# Designing an Antibody Fv Against a YozE SAM-like Domain: Worked Substitutions

The target is a YozE SAM-like domain-containing protein from Rhodobacterales. The binder is an antibody Fv, with a heavy chain (HC) and a light chain (LC). Every structure here is modelled, and whether a substitution helps, hurts or changes nothing was also computed, not measured. Whether any of these designs really binds is unknown.

Target sequence: MTWKNTTDDLAAWFTRLQSRFPYLDDSAMPHATRGRARFEAYLAQTHNLSLTEAHEEVDDFLYIESLIREADDSTEAA

Starting design: VH: QVQLQESGAEVMKPGASVKISCKATGYTSKFLSIEWVKQRPGHGLEWIGEILPGGWLKYYNEKFKGKATFTADTSSNTAYMQLSSLTSEDSAVYYCARWHSGEEYWGQGTTLTVSS VL: DIELTQSPATLSVTPGDSVSLSCRASQSGDFPLHWYQQKSHESPRLLIKYASILASGIPSRFSGSGSGTDFTLSINSVETEDFGMYFCQQLGETTITFGGGTKLEIK

Predicted starting complex, target first:
Amino acid sequence: MTWKNTTDDLAAWFTRLQSRFPYLDDSAMPHATRGRARFEAYLAQTHNLSLTEAHEEVDDFLYIESLIREADDSTEAA
Amino acid sequence: QVQLQESGAEVMKPGASVKISCKATGYTSKFLSIEWVKQRPGHGLEWIGEILPGGWLKYYNEKFKGKATFTADTSSNTAYMQLSSLTSEDSAVYYCARWHSGEEYWGQGTTLTVSS
Amino acid sequence: DIELTQSPATLSVTPGDSVSLSCRASQSGDFPLHWYQQKSHESPRLLIKYASILASGIPSRFSGSGSGTDFTLSINSVETEDFGMYFCQQLGETTITFGGGTKLEIK
Repeated sequence: MTWKNTTDDLAAWFTRLQSRFPYLDDSAMPHATRGRARFEAYLAQTHNLSLTEAHEEVDDFLYIESLIREADDSTEAA
Repeated sequence: QVQLQESGAEVMKPGASVKISCKATGYTSKFLSIEWVKQRPGHGLEWIGEILPGGWLKYYNEKFKGKATFTADTSSNTAYMQLSSLTSEDSAVYYCARWHSGEEYWGQGTTLTVSS
Repeated sequence: DIELTQSPATLSVTPGDSVSLSCRASQSGDFPLHWYQQKSHESPRLLIKYASILASGIPSRFSGSGSGTDFTLSINSVETEDFGMYFCQQLGETTITFGGGTKLEIK
């Protein structure tokens, strides 16, 4: 799942990011929308993580997003 | 309400250095990130670079590498830009800007005049 | 890296006219694009964020559209307070670029 693949509703997407990463505030959105590597650097700083830990956290977030997408796609098959 | 207050106008001689400050007030954020923009009289806006929260990540427009240096004091919500080896081409208004609550806030601008 | 070309450089109109301002990126990057207004002796003011979302307090006569490399700011029925400079801004991953600006002036 690509970072940008979930940007069709930016507000909803950013709300899910804030849900997952509780120390993000409204000033984080520009970093999130400018790319994954930039967001990971921002996340490392704001959540006291290493860059490796931030990368793993974003991997986990994207995994959860992929599960939500699978659930939505399966409603069409029924 | 967030306000960005820049330091006052400066008149400098060629070859000198200057340090412009940008203090965020009216909102206490845990993390300060600031963009810096140059505008020469009668010209458009030119991005100089930005400093990310905590002050350890910085991005510079290649044109300004060696000219501009960013620092920040997160405890006072103040960002700084130092311009070195000043020339007449550095005469401009310098803005700081910050994204907050879905909006971009701008300082009032710092006018720098470099003349002999 | 990415260049933004705004056109026209100057647009002369009568209040009540509807206008469109163009911003073209040299490459598609799916990066955020914002529009700003700047009046004489003032700091820039955010008008449109993320190509099409109206900023807080901006009148509904302003709208933005476009994606990829071609972006448009539209003003429906220009008011006298709308005259001034308009800039587009694109936010790349590590760089930010401004367009050269379009001056909206009274005819």

Residues are numbered sequentially along each chain.

The site poses a mixed chemical problem. Most of it is helical. Target Arg34, Arg36 and Arg38 make one region strongly basic, while Asp25 and Asp26 make another acidic. Between and around them lie greasy residues (Leu10, Ala11, Met29, Pro30) and polar or aromatic ones (His31, Tyr42, Gln45). A binder must match charge in some places and bury hydrophobic surface in others.

Each step below changes the template, meaning the best design so far. A substitution set replaces the template only if it is predicted to improve on it.

## Step 1: LC Ile96Ala

Ile96 sits in CDR-L3. What happens when this bulky aliphatic side chain is cut back to a methyl group?

Prediction: the modelled interaction gets stronger, and Ala96 enters the template. Ile96 packed against target Arg34, and Ala96 scarcely reaches it. Meanwhile LC Glu93 gains packing on target Ala37 and Arg38, although LC Asp30 loses a backbone hydrogen bond to Lys4 and LC Tyr50 loses packing on Met29. Perhaps the smaller residue gives Glu93 room to settle among the basic residues.

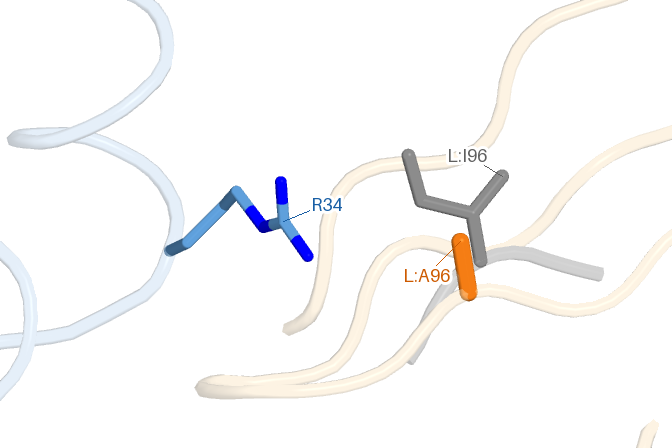
Close-up of LC Ile96Ala, with the old side chain in gray, the new one in orange and target Arg34 in blue. Each close-up shows one of several predicted models, with close polar atoms joined by dashes; the text follows the consensus of the predictions, so the two can differ.

## Step 2: HC Gly54Ser + LC Asp30Glu

One substitution adds a small hydroxyl in CDR-H2; the other lengthens an acid in CDR-L1. Does either chain profit?

Prediction: affinity is about unchanged, so the template stays. HC residue 54 only grazes target Gln45 before and after. LC Asp30 had a salt bridge with target Lys4, which the longer Glu30 does not keep, while LC Tyr50 regains packing on Met29. The acid's charge is the same, so length or placement probably accounts for the lost bridge.

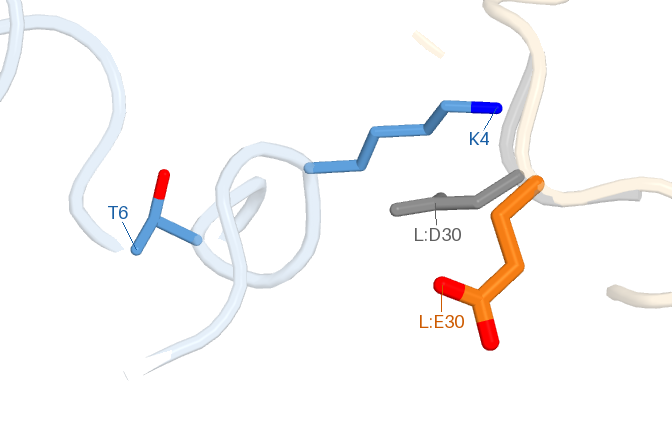
Close-up of LC Asp30Glu with target Lys4 and Thr6.

## Step 3: HC Pro53Asn + LC Tyr50Gln

Here a CDR-H2 proline becomes a polar amide, and a CDR-L2 tyrosine becomes another. Can polar groups do the work of these two?

Prediction: affinity falls sharply, and the template is kept. HC Asn53 looks adequate: it still packs on target Tyr42 and trades a backbone hydrogen bond to Gln45 for a side-chain one, with added packing. LC Gln50, however, loses Tyr50's packing on Leu10 and Thr33. Loss of the aromatic ring is the likelier cause, though the pair was not separated.

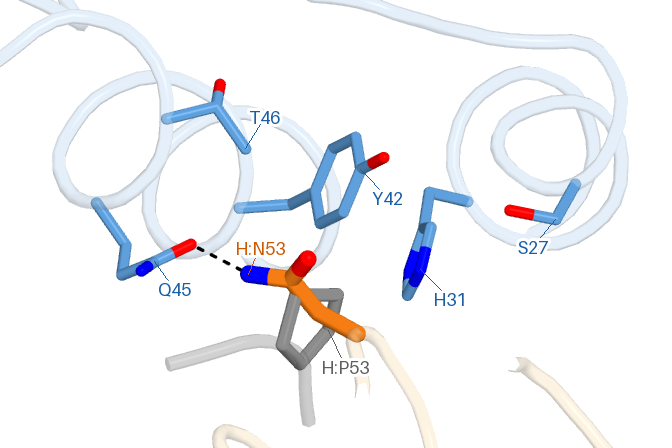
Close-up of HC Pro53Asn with target Ser27, His31, Tyr42, Gln45 and Thr46.

## Step 4: HC Ser29Lys + LC Tyr50Val

Suppose CDR-H1 gains a positive charge near the acidic region while LC position 50 becomes a small hydrophobe. Is that a good exchange?

Prediction: the modelled interaction gets weaker, and the template does not change. HC Ser29 hydrogen-bonded to target Asp25; Lys29 hardly meets it, despite the opposite charge. LC Val50 loses the packing on Leu10 and Thr33, and LC Glu93 lets go of Ala37. Valine is hydrophobic but small and not aromatic, which may be why it cannot replace tyrosine; the lysine may share the blame.

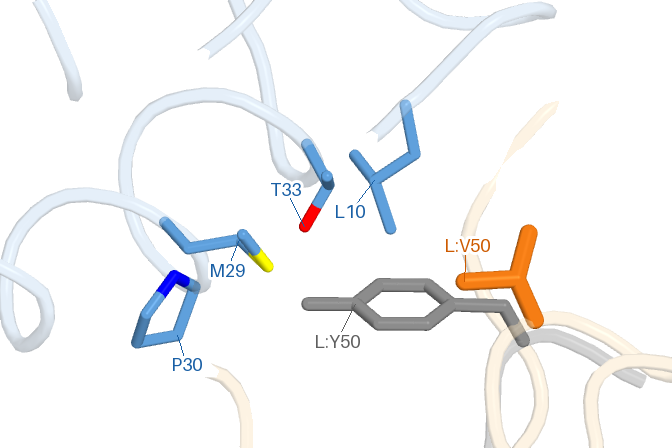
Close-up of LC Tyr50Val with target Leu10, Met29, Pro30 and Thr33.

## Step 5: HC Ser33Asn + HC Leu52Ile

Both substitutions are modest in size, one in CDR-H1 and one in CDR-H2. Would they shift the balance?

Prediction: no clear change, and the template stands. Asn33 makes only slight contact with target Ser27 and His31, much as Ser33 did with His31. Ile52 does more than Leu52, packing on His31 and Tyr42 and adding a backbone hydrogen bond to Gln45. The contacts do not show why these gains bring no predicted benefit.

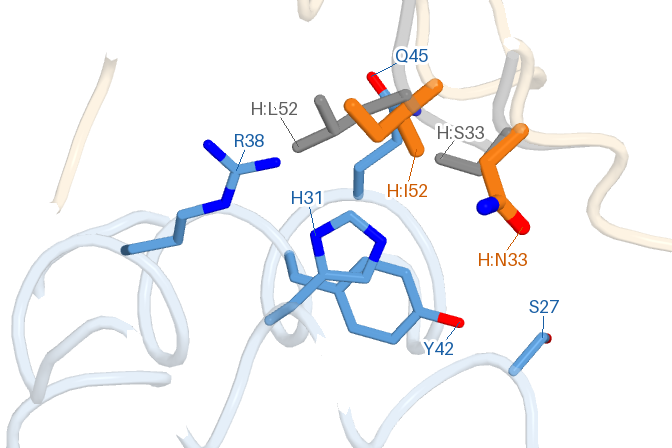
Close-up of HC Leu52Ile and HC Ser33Asn with target Ser27, His31, Arg38, Tyr42 and Gln45.

## Step 6: HC Ser101Asn

Ser101 lies in CDR-H3. Does a larger polar side chain serve better here?

Prediction: affinity holds level, and the template remains. Both serine and asparagine touch target Asp26 only lightly, so the extra amide seems to find no firm partner. LC Tyr50 gains packing on Met29, with no visible payoff.

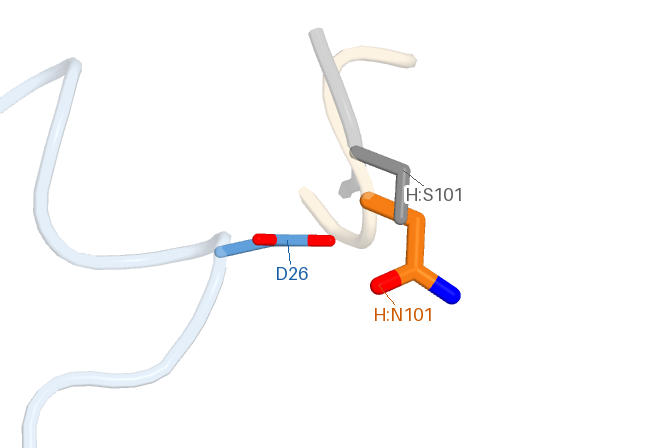
Close-up of HC Ser101Asn with target Asp26.

## Step 7: HC Phe31Glu + HC Gly55Glu

Two acids go in, one replacing an aromatic in CDR-H1 and one replacing a glycine in CDR-H2. How will the target respond?

Prediction: the modelled interaction is neither stronger nor weaker, and the template is retained. Phe31 packed on target Thr46, whereas Glu31 sits close to Asp25, a like charge. Glu55 has no steady contact. A penalty might be expected from the repulsion, and the contacts do not explain its absence.

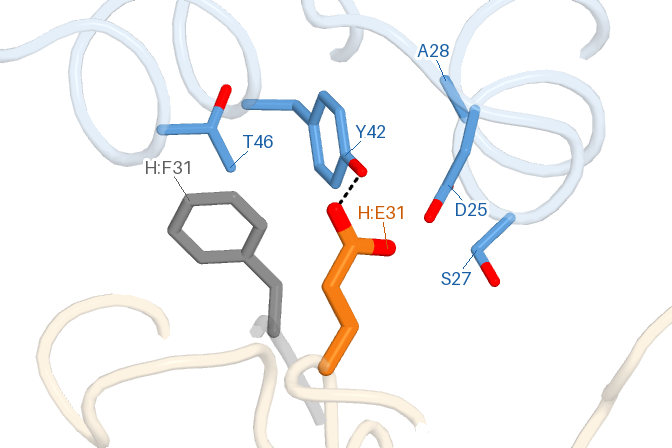
Close-up of HC Phe31Glu with target Asp25, Ser27, Ala28, Tyr42 and Thr46.

## Step 8: HC Leu52His + LC Gly92Asp

Now a CDR-H2 hydrophobe becomes an imidazole, and a CDR-L3 glycine becomes an acid. Does either matter?

Prediction: affinity stays roughly where it was, as does the template. HC His52 keeps only light contact with target His31, losing the glancing touches on Arg38 and Gln45. LC position 92 holds Arg34 through a backbone hydrogen bond, which survives, plausibly because it does not depend on the side chain.

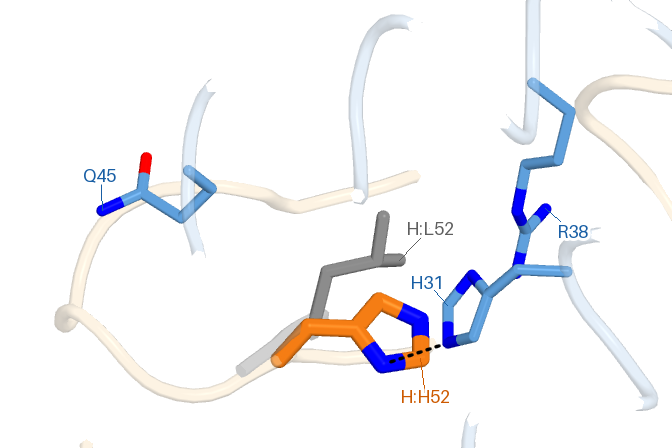
Close-up of HC Leu52His with target His31, Arg38 and Gln45.

## Step 9: HC Leu52Ser + HC Trp56Ser + LC Ile53Leu + LC Leu91Tyr

Two CDR-H2 hydrophobes shrink to serine, while CDR-L2 and CDR-L3 each swap one side chain. What is the net effect?

Prediction: the four together leave affinity about level, and the template is unchanged. HC Ser52 still brushes target His31 and Arg38. HC Ser56 keeps Trp56's packing on Gln45 and adds a hydrogen bond. LC position 53 has no steady contact either way, and LC Tyr91 packs on Arg34 as Leu91 did. Serine's polarity may suit Gln45, offsetting the lost bulk.

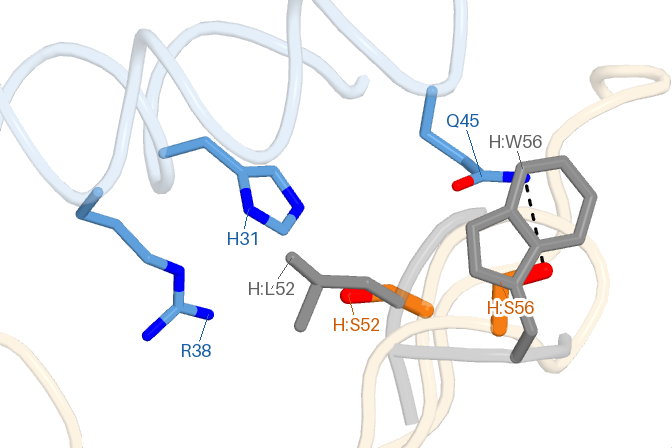
Close-up of HC Leu52Ser and HC Trp56Ser with target His31, Arg38 and Gln45.

## Step 10: HC Leu32Ala + HC Trp56Gly

This pair trims a CDR-H1 leucine and removes the CDR-H2 tryptophan side chain altogether. Is bulk being wasted or lost?

Prediction: affinity rises, and both substitutions join the template. Leu32 had no steady contact; Ala32 lightly touches target Ser27. Gly56 gives up Trp56's packing on Gln45, yet HC Phe31 gains a backbone hydrogen bond to Tyr42 and HC Leu52 packs on Tyr42. Less bulk may let the neighboring loops sit closer, but the pair cannot be split.

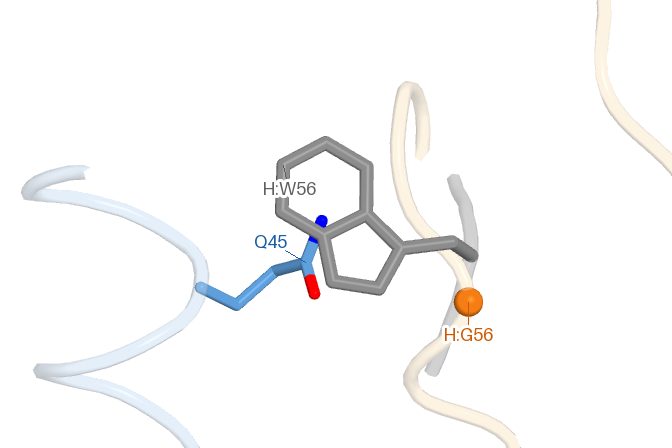
Close-up of HC Trp56Gly with target Gln45.

## Step 11: HC Gly102Trp

Glycine 102, in CDR-H3, has no side chain to offer. What does a large aromatic bring?

Prediction: affinity is about the same, so the template keeps Gly102. That is surprising, because Trp102 packs on target Leu10, Ala11, Asp26 and Met29, where glycine had no steady contact. The contacts alone do not explain why so much new packing earns nothing.

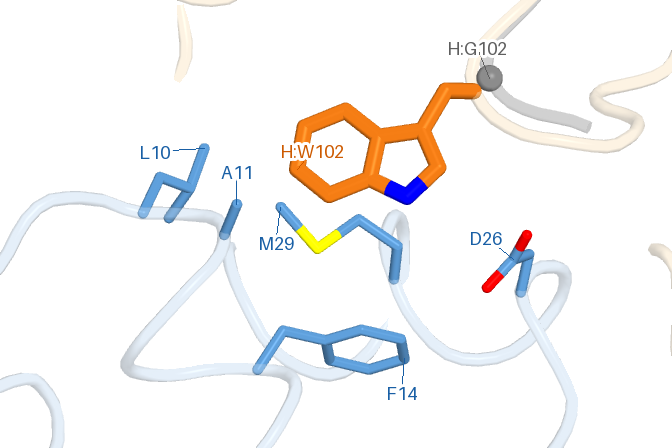
Close-up of HC Gly102Trp with target Leu10, Ala11, Phe14, Asp26 and Met29.

## Step 12: HC Ser29Asn + HC Gly54Asp + HC Gly102Trp + HC Glu104Tyr

The same tryptophan returns with three companions, in CDR-H1, CDR-H2 and CDR-H3. Does company change the answer?

Prediction: the modelled interaction becomes stronger, and all four are carried forward. Asn29 keeps the hydrogen bond to target Asp25, Asp54 gains packing and a hydrogen bond with Gln45, Trp102 again covers Leu10, Ala11 and Met29, and Tyr104 only skims Pro30. Since Trp102 alone brought no gain, the improvement probably needs one or more of its partners; which ones is unresolved.

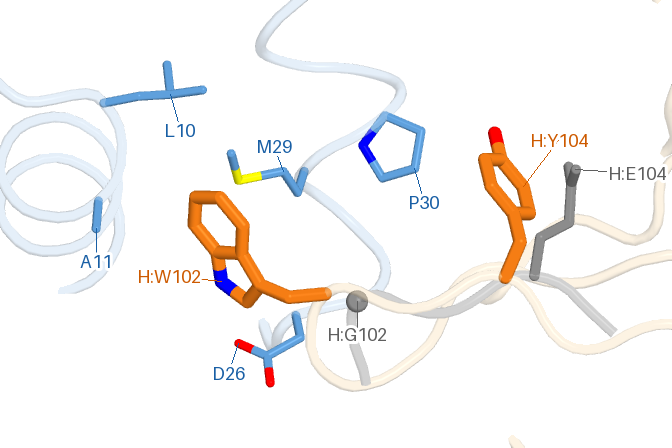
Close-up of HC Gly102Trp and HC Glu104Tyr with target Leu10, Ala11, Asp26, Met29 and Pro30.

## Step 13: HC Tyr27Pro + HC Glu50Asp

Take a tyrosine from CDR-H1 and shorten a CDR-H2 acid by one carbon. Which contacts survive?

Prediction: affinity barely moves, and the template stays put. Pro27 loses Tyr27's hydrogen bond to target Asp25, but HC Asn29 picks up hydrogen bonds to Asp26 and Ser27. Asp50 keeps the salt bridges to Arg34 and Arg38, as its retained negative charge would suggest. HC Asp54 loses its contacts with Gln45.

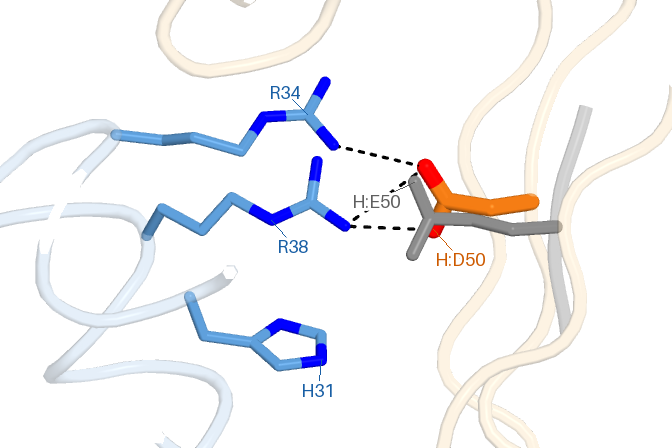
Close-up of HC Glu50Asp with target His31, Arg34 and Arg38.

## Step 14: HC Leu57Met + HC Trp99Tyr + LC Pro32Asp + LC Leu91Arg

Four substitutions span CDR-H2, CDR-H3, CDR-L1 and CDR-L3, and two of them add charge. Do they fit this surface?

Prediction: affinity falls, and none is adopted. HC Met57 packs just as Leu57 did. HC Tyr99 still packs on target Met29 and Pro30 but loses a hydrogen bond to the backbone of Asp26. LC Asp32 gains a salt bridge with Lys4 while losing packing on Arg34. LC Arg91 places a like charge beside Arg34, a reasonable suspect, though not an isolated one.

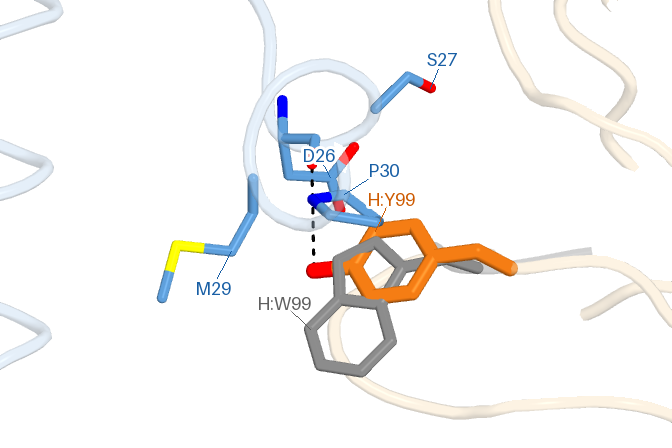
Close-up of HC Trp99Tyr with target Asp26, Ser27, Met29 and Pro30.

## Step 15: HC His100Tyr + LC Pro32Arg

A CDR-H3 histidine becomes tyrosine, and the CDR-L1 proline now becomes a base. Is this a better use of position 32?

Prediction: the modelled interaction gets stronger, and the pair enters the template. HC His100 had no steady contact, while Tyr100 packs on target Asp26. LC Arg32 still packs on Arg34 but leaves Thr33, and LC Asp30 loses its salt bridge with Lys4. LC Phe31 gains packing on Asn5. The new tyrosine contact may help; the contacts do not settle how much either substitution contributes.

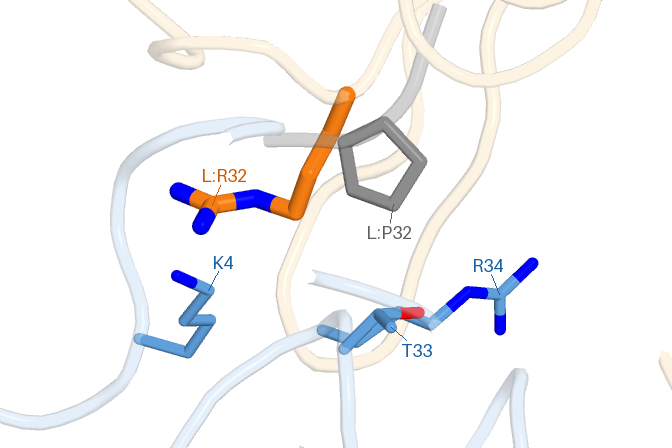
Close-up of LC Pro32Arg with target Lys4, Thr33 and Arg34.

## Step 16: HC Phe31Tyr + HC Trp102Val

One substitution adds a hydroxyl in CDR-H1; the other swaps the CDR-H3 tryptophan for a small aliphatic. What gives?

Prediction: the modelled interaction weakens, and the template is kept. HC Tyr31 holds the same contacts as Phe31, with target Tyr42 and Thr46. HC Val102 loses Leu10, Ala11 and Met29, and HC Trp99 and Tyr100 lose packing nearby. The smaller hydrophobic surface is the likelier reason, though the substitutions were made together.

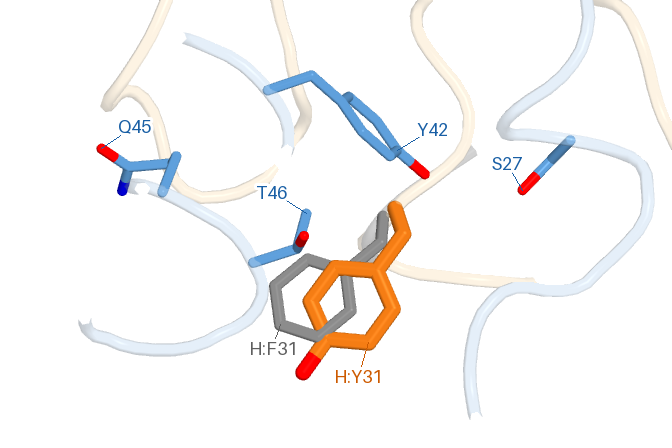
Close-up of HC Phe31Tyr with target Ser27, Tyr42, Gln45 and Thr46.

## The final design

The template from Step 15 is the overall best, with predicted affinity far above that of the starting design.

Final design: VH: QVQLQESGAEVMKPGASVKISCKATGYTNKFASIEWVKQRPGHGLEWIGEILPDGGLKYYNEKFKGKATFTADTSSNTAYMQLSSLTSEDSAVYYCARWYSWEYYWGQGTTLTVSS VL: DIELTQSPATLSVTPGDSVSLSCRASQSGDFRLHWYQQKSHESPRLLIKYASILASGIPSRFSGSGSGTDFTLSINSVETEDFGMYFCQQLGETTATFGGGTKLEIK

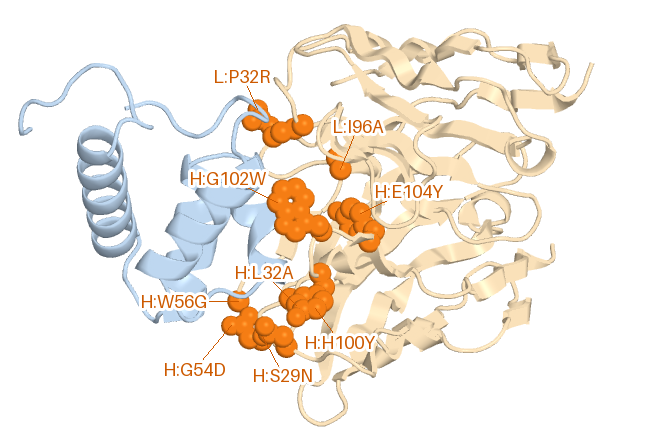
The whole final complex, with the target in pale blue, the binder in pale orange and the side chains that differ from the start as orange spheres.

## What this target wants from a binder

The predictions favor an acid at HC position 50, facing target Arg34 and Arg38. Glutamate and aspartate both keep the salt bridges; no uncharged residue was tried. LC Glu93 complements the same basic region. Adding a positive charge there, as LC Arg91 does, looks risky, yet LC Arg32 belongs to the best design, so the warning is not absolute.

On the greasy patch, LC position 50 appears to want tyrosine: glutamine and valine both came with losses, though each had a partner. HC Trp102 covers Leu10, Ala11 and Met29. It gained nothing alone, but was present in a later improvement, and its replacement by valine accompanied a decline.

Near Asp25 and Asp26, small polar or aromatic residues in CDR-H1 and CDR-H3 fit the better designs, with HC Asn29 and Tyr100 as examples. HC Lys29 did not secure the expected charge pairing.

HC position 52 tolerates varied side chains, and HC position 56 does not need its tryptophan. The predictions therefore favor avoiding bulk that earns no contact, keeping the aromatic at LC position 50, and testing combined substitutions singly before trusting any one of them.